Designing an antibody Fv against a helix-turn-helix protein

The target is a DNA-binding helix-turn-helix protein from Dialister micraerophilus, possibly a single domain of it. Its site offers the binder nonpolar helical surfaces, flanked by loops and acidic side chains.

Target sequence: MNKKSISVEKTDAVEYMRSFLTEEEKTVLDFQTKLICQFIEARKKQGISQRKLAELTEMKQPSIAKIEKEVTCPQINTLIKLLLPLGKTLAVVPIEK

Starting Fv: VH: QVQLVQSGAEVRKPGASVTVSCKTSGYAFTNYFIVWVRQAPGQGLEWMGVIVPLSGRTYFAQKFKGRVTLTRDTSTSTVFMELSSLRSDDTAIYYCARFPILPNPPPSADAFDFWGQGTLVTVSS VL: DIVMTQSPLSLPVTPGEAASISCRSSQSLLSDKGKNVLDWYLQKPGQSPQLLIYLASKRFTGVPHRFSGSGSGTEFTLKISRVEAEDVGVYYCMQLFSNPTFGQGTKVEIK

Computed backbone of the complex, before any changes:
């Protein structure tokens, strides 16, 4: 799987710094951001506050706040624990094109 | 609150090596480049190099290739800068700073938005 | 490397006075996306540099509106509409169009 260099998006003006990234690095970081966004959306769509989710998972509310602000990167087991009360899980899926 | 906290001042003789650490907190360590910039006494600022914390990949200004090593420890969110074969003109304050790897939500900016406090390295005979 | 040239190198001001700092690059900083990849930093006495302006004209969060940046291509200006005592320090422009390089600095001080 040898992809051509992906051009910098139209709105990204600082191309030099981002030229240091491989496509794999970009993909990993983009995935992490999308996953956190999906988690926040799922929590909010069900009307569950960070405090309520903390109660349901026996976690501290500040820990959930840090995950949602991307201050910490949770392990897979932590993500599944947070997703279970939301009726969600993780899966391996095809790459979108 | 975003912080970059650097190790304390160092004194070395010419020909030695020095390592300066930069411990980060308040943000996702792997979401930001860490760059190194130095400032000789009474002088301006000079970029030295950059590390990608996710992978550990590094790039250096041509002047410093072969003398600078950047490493990181993701478990402690810390970057290390080693400068070898020290000369007296390496006497400077060394700064770490961050730059976002991808365009991310505020408060980040596409710039060196947060800097460490600086570490004075003195090289004298 | 792109050479960044600042003027003046020293700028004594009276509080409440406007100040203007110029920065010239040896080649254009205008990207294919139509943005000028030039930043302004302030280094207050005894402190590390702090970001003021990025992409020539965007104020960083928390930077007072008295600071403004303008310019394009090879010529850029930082303006302070009413200088305050806390604005004392050395101002640096920096380009990120390529391998980062800084201007020599402009020392702003109260006269």

Numbering is sequential along each chain. Binder residues are labelled heavy or light, and all others are the target's. Every structure and binding effect here comes from computation, not measurement.

The starting Fv covers target V14, M17, F20 and L21 with nonpolar side chains, while heavy R57 forms a salt bridge with target E25. This design is the initial running best.

The first mutant combines heavy L54F, heavy N104F and light N99E. Heavy L54 rests against target E25, V28 and L29, heavy N104 has no steady contact, and light N99 lies on target Y16. Swap these in and the Fv is predicted to bind more strongly, so all three are carried forward. Heavy F54 now covers L21, E25 and L29, heavy F104 reaches V71, and light E99 stays on Y16. The rings probably bury more nonpolar surface, though neither is tested alone.

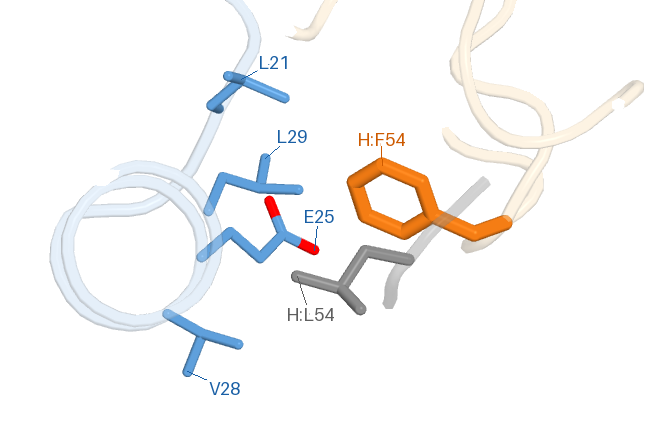
Heavy L54F beside target L21, E25, V28 and L29, with the old side chain gray, the new one orange and the target blue. These views use one predicted model apiece and draw its polar contacts as dashes; some don't hold up in repeat predictions, and the text doesn't count them.

The next mutant carries heavy Y27N, F99V and F104V with light S98Y. Heavy F99 sits on target V14 and M17 and heavy F104 on V71, while heavy Y27 and light S98 only graze the target. In the modelled complex these mutations reduce affinity. The Fv shifts, heavy V99 keeps only M17, and heavy V104 loses steady contact. Valine seems too short to replace either ring.

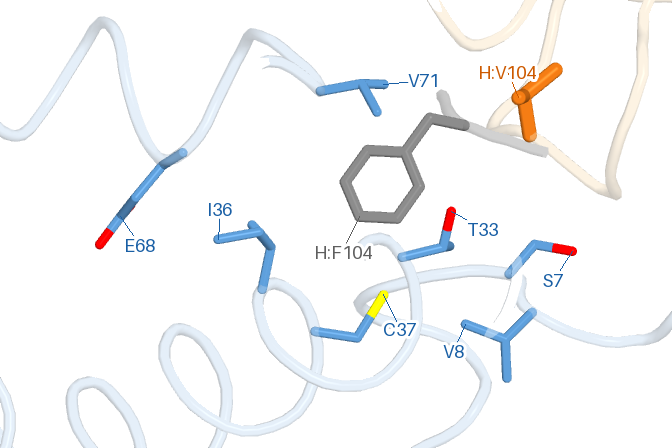
Heavy F104V with target T33, I36, C37 and V71.

Heavy V52P and F99N come with light S31G and L55I. Of the original residues, only heavy F99, on target V14 and M17, makes more than a glancing contact. This variant is dropped, with weaker predicted binding. Heavy N99 loses V14, and the salt bridge from heavy R57 to E25 disappears. A small polar amide is probably a poor cover for this nonpolar patch.

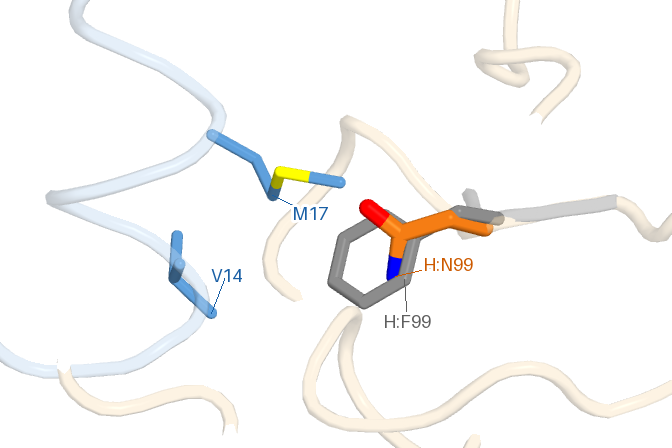
Heavy F99N with target V14 and M17.

Next come heavy L102I, heavy P107L and light F97D. Heavy L102 touches target L29, heavy P107 has no steady partner, and light F97 brushes Y16. With these swaps the Fv is predicted to bind more tightly, and it becomes the running best. Heavy I102 keeps L29 and adds T33, while the other positions gain no contacts. Isoleucine's branching may suit this helix face, but the credit belongs to the set.

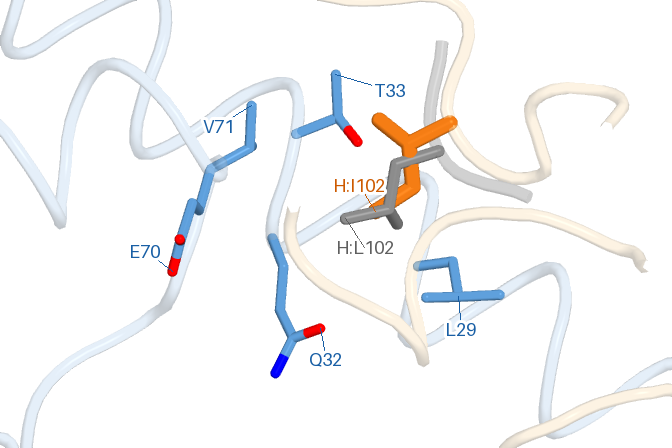
Heavy L102I with target L29, Q32 and T33.

Heavy F54R and P106D are combined with light K33Y and D97F. Heavy F54 covers target L21, E25 and L29, and light K33 bonds to the D12 backbone and pairs with E15. The other two contribute little contact. The computed effect is a loss of affinity. Heavy R54 finds no steady partner, even with E25 nearby, and light Y33 trades the salt bridge for a hydrogen bond to E15 and packing on K10 and E15. Either loss could outweigh the new contacts.

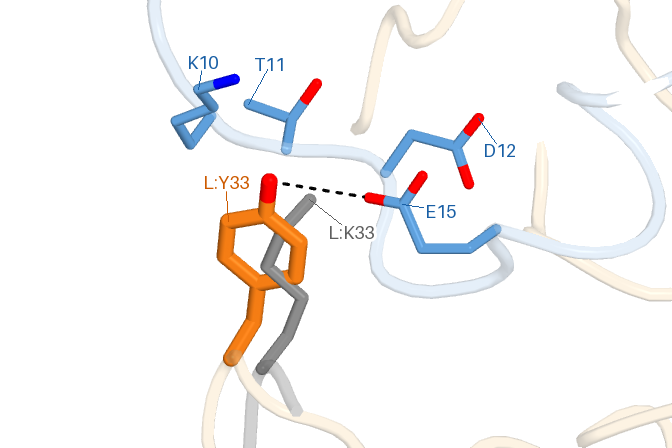
Light K33Y with target K10, D12 and E15.

The following mutant has heavy A28N, P103Y and D110N. Heavy A28 lies against target E70, heavy P103 skims D12, and heavy D110 skims A13 and V14. The prediction is no gain and no loss, so the running best stands. Heavy N110 hydrogen-bonds to the D12 backbone and light K58 pairs with D12, but packing on A13 is lost and heavy N28 only grazes E70. These changes may cancel.

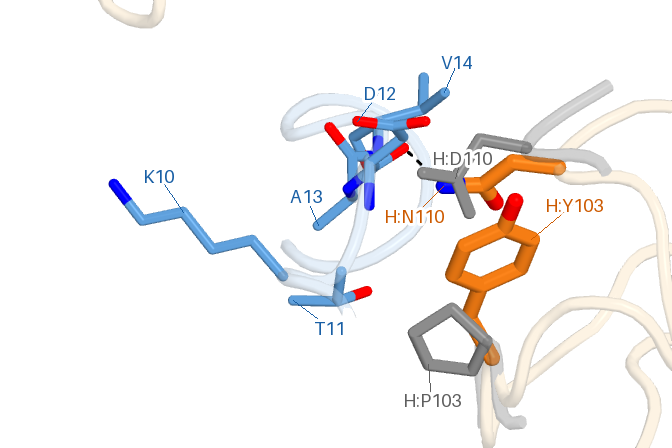
Heavy P103Y and D110N beside the target loop from K10 to V14.

Heavy F54L, I102L and F104N restore three starting residues. In the running best, heavy F54 covers target L21, E25 and L29, heavy I102 touches L29 and T33, and heavy F104 rests on C37, I40 and V71. Make these swaps and predicted binding is far weaker. Heavy L54 touches only V28, heavy L102 loses T33, and heavy N104 has no steady contact. Together, these positions appear to supply important nonpolar packing.

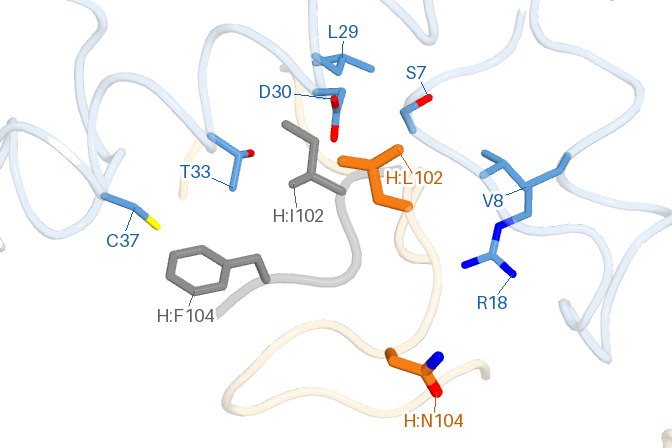
Heavy I102L and F104N with target R18, L29, T33 and C37.

Another mutant combines heavy V52I, F54L and F104T. Heavy V52 is only just in reach of target F20 and L21, while the phenylalanines cover the patches around L29 and C37. Modelled affinity falls sharply. Heavy I52 does settle on F20 and L21, but heavy L54 loses steady contact and heavy T104 merely brushes T33 and E70. Since heavy I102 is retained here, the missing rings are the likely cause.

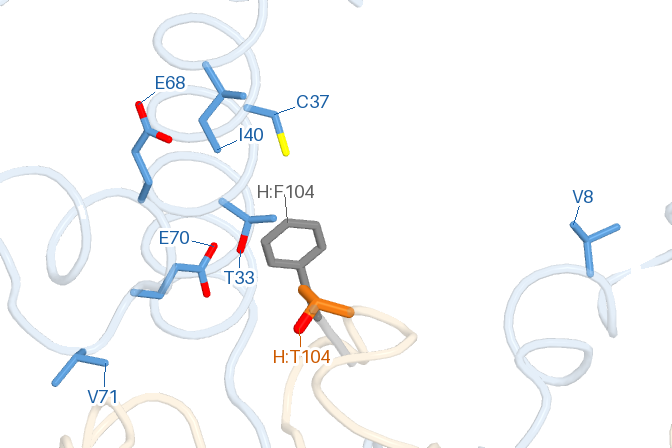
Heavy F104T with target T33, C37, I40 and V71.

Heavy F33Y, F99L and I102V follow. Heavy F33 spans target M17, F20 and L21, heavy F99 covers V14 and M17, and heavy I102 meets L29 and T33. The variant is set aside as a weaker predicted binder. Heavy Y33 gains hydrogen bonds to the M17 and R18 backbone but loses F20. Heavy L99 loses V14, and heavy V102 exchanges L29 for D30. The new bonds apparently do not repay the lost packing.

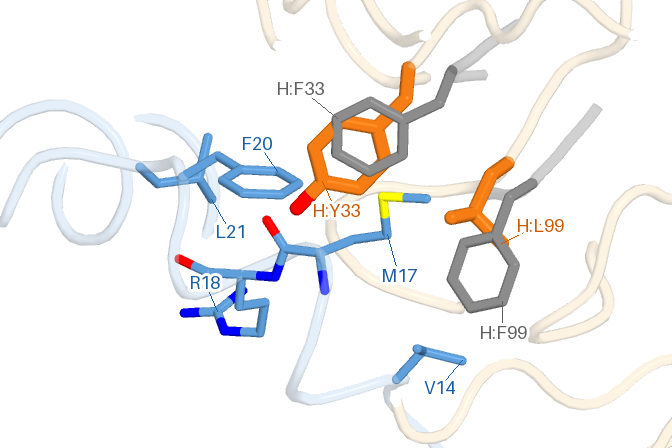
Heavy F33Y and F99L with target V14, M17, R18, F20 and L21.

The next set is heavy A28M, F54V, S55L and I102F. The original residues respectively touch target E70, cover L21, E25 and L29, graze E25, and meet L29 and T33. With these in place, the Fv is expected to bind much more weakly. Heavy M28 and L55 gain contacts, but heavy V54 has no steady partner. Heavy F102 spreads toward K10, K26 and D30, and heavy F104 loses V71. A ring at heavy 102 may displace its neighbours, adding to the loss at heavy 54.

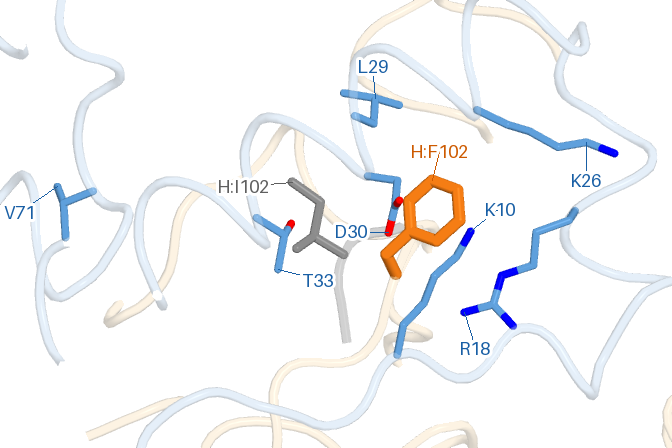
Heavy I102F with target K10, K26, L29, D30 and T33.

Heavy P103Y and D110N return, now with heavy A28K and light K35R. Heavy A28 touches target E70 and light K35 touches A13, while heavy P103 and D110 only skim the D12 to V14 loop. This combination enhances computed affinity and becomes the running best. Heavy Y103 hydrogen-bonds to D12, heavy N110 to its backbone, and light R35 to the backbone of T11 and A13. Light K58 pairs with D12, and heavy K28 bonds to T72. Because the same heavy 103 and 110 mutations were neutral alongside heavy A28N, the gain probably needs heavy K28, light R35 or both.

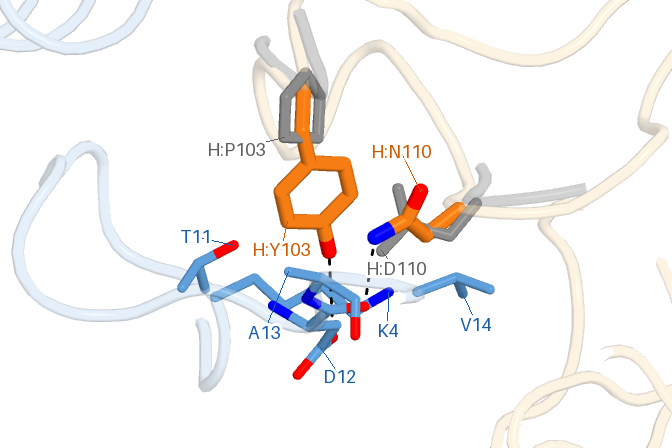
Heavy P103Y and D110N with target T11, D12, A13 and V14.

Heavy I102T, Y103W and N110D come next. Heavy I102 now lies on target L29 and V71, and heavy Y103 and N110 both hydrogen-bond to D12. The variant is dropped, with lower predicted affinity. Heavy T102 keeps only L29, heavy W103 moves to K10, and both bonds to D12 vanish. Tryptophan lacks tyrosine's hydroxyl, while aspartate cannot donate the amide's hydrogen bond and may be repelled by D12.

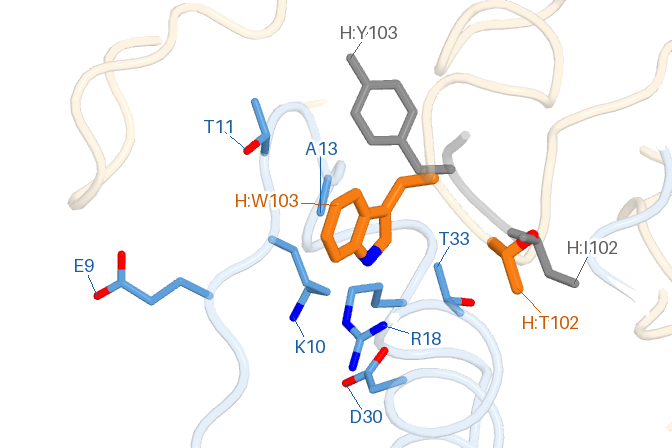
Heavy Y103W and I102T with target K10, T11, D30 and T33.

Heavy N31K, V52M, I102M and N110Y are then introduced together. Heavy N31 and N110 bond to the backbone of target E70 and D12 respectively, heavy V52 grazes F20 and L21, and heavy I102 touches L29 and V71. These swaps give a far weaker predicted binder. The Fv cannot be placed reliably on the target, so the contacts offer no explanation.

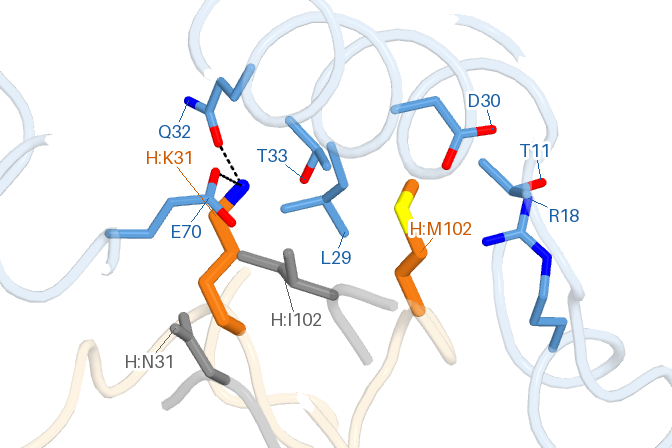
Heavy I102M and N31K with target L29, T33 and E70.

Heavy F33L and S55K are paired with light L55G. Heavy F33 spans target M17, F20 and L21, heavy S55 brushes E25, and light L55 lies on D12. The modelled complex loses affinity. Heavy L33 retains only M17, heavy K55 forms no salt bridge with E25, and light G55 loses steady contact. The smaller side chains probably leave target surface uncovered.

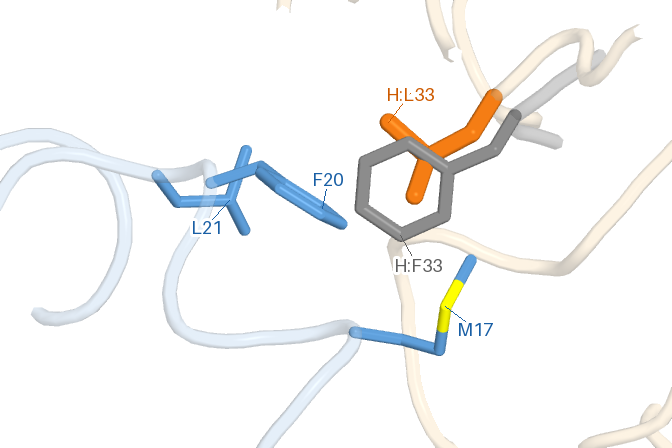
Heavy F33L with target M17, F20 and L21.

Heavy Y59L and F99R come with light Y54M and L55Q. Heavy Y59 touches target F20, heavy F99 covers V14 and M17, light L55 meets D12, and light Y54 has no steady partner. This variant is discarded, with much weaker predicted binding. The Fv shifts, heavy R99 loses V14, light Q55 loses D12, and heavy F33 leaves F20 and L21. A charge in the nonpolar centre is a plausible cause.

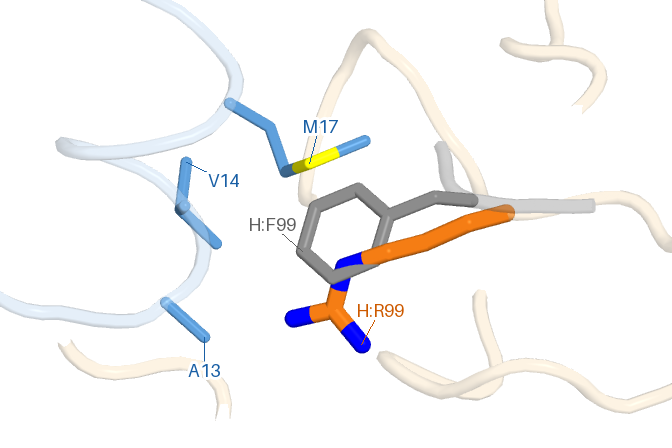
Heavy F99R with target A13, V14 and M17.

Heavy I101K, heavy F104Y and light E99W alter residues that rest, respectively, on target L21, on C37, I40 and V71, and on Y16. Swap them in and predicted binding weakens. Heavy Y104 keeps the same partners and light W99 adds F20, but heavy K101 moves to L29 and heavy F54 also leaves L21. Uncovering L21 may matter more than the added hydroxyl at heavy 104.

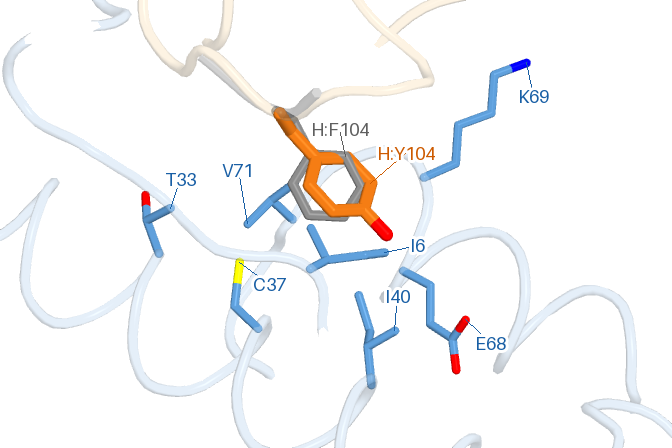
Heavy F104Y with target C37, I40 and V71.

Heavy V52Y and R57K are tested with light D97I. Heavy R57 bonds to the target F20 backbone and pairs with E25, heavy V52 grazes F20 and L21, and light D97 grazes Y16. Computed affinity drops steeply. Heavy K57 keeps the salt bridge but loses the backbone bond. Heavy Y52 lands on L21 while heavy F54 leaves L21 and E25, suggesting that the rings compete for space.

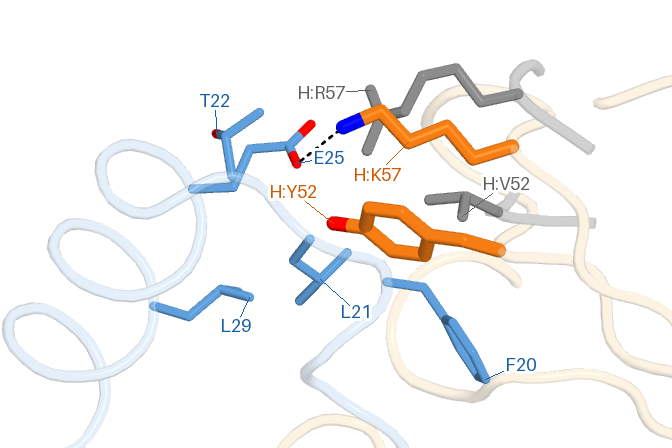
Heavy R57K and V52Y with target F20, L21 and E25.

The best design overall carries heavy A28K, L54F, L102I, P103Y, N104F, P107L and D110N with light K35R, F97D and N99E. It is predicted to bind far better than the start, and its modelled interface is confident.

Final Fv: VH: QVQLVQSGAEVRKPGASVTVSCKTSGYKFTNYFIVWVRQAPGQGLEWMGVIVPFSGRTYFAQKFKGRVTLTRDTSTSTVFMELSSLRSDDTAIYYCARFPIIYFPPLSANAFDFWGQGTLVTVSS VL: DIVMTQSPLSLPVTPGEAASISCRSSQSLLSDKGRNVLDWYLQKPGQSPQLLIYLASKRFTGVPHRFSGSGSGTEFTLKISRVEAEDVGVYYCMQLDSEPTFGQGTKVEIK

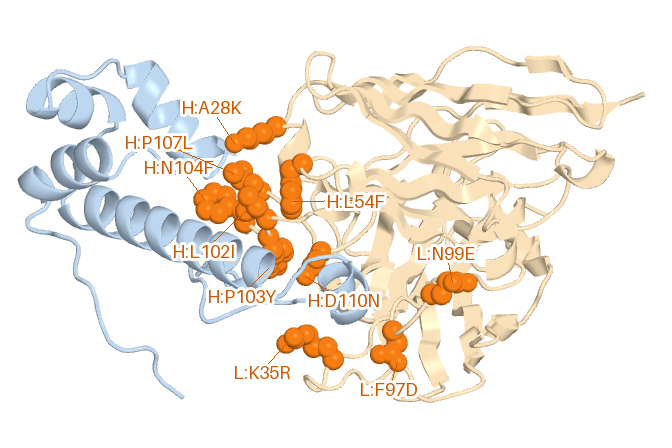
The final complex, with the target pale blue, the binder pale orange and the side chains that differ from the start as orange spheres.

Although no mutation is tested alone, the predictions favor broad aromatic cover of this target's nonpolar surfaces. Phenylalanine suits heavy 33 over target M17, F20 and L21, heavy 99 over V14 and M17, heavy 54 over L21 and L29, and heavy 104 over C37, I40 and V71. Isoleucines at heavy 101 and 102 fill in against L21, L29 and V71.

Around this centre, the predictions favor hydrogen-bond donors and positive charge. Heavy Y103 and N110 with light R35 and K58 hold the target's T11 to V14 loop, heavy R57 pairs with E25, and heavy K28 and N31 engage T72 and E70. They disfavor small or charged replacements for the central rings, bulky residues at heavy 52 or 102, and new polar bonds gained at the cost of nonpolar packing.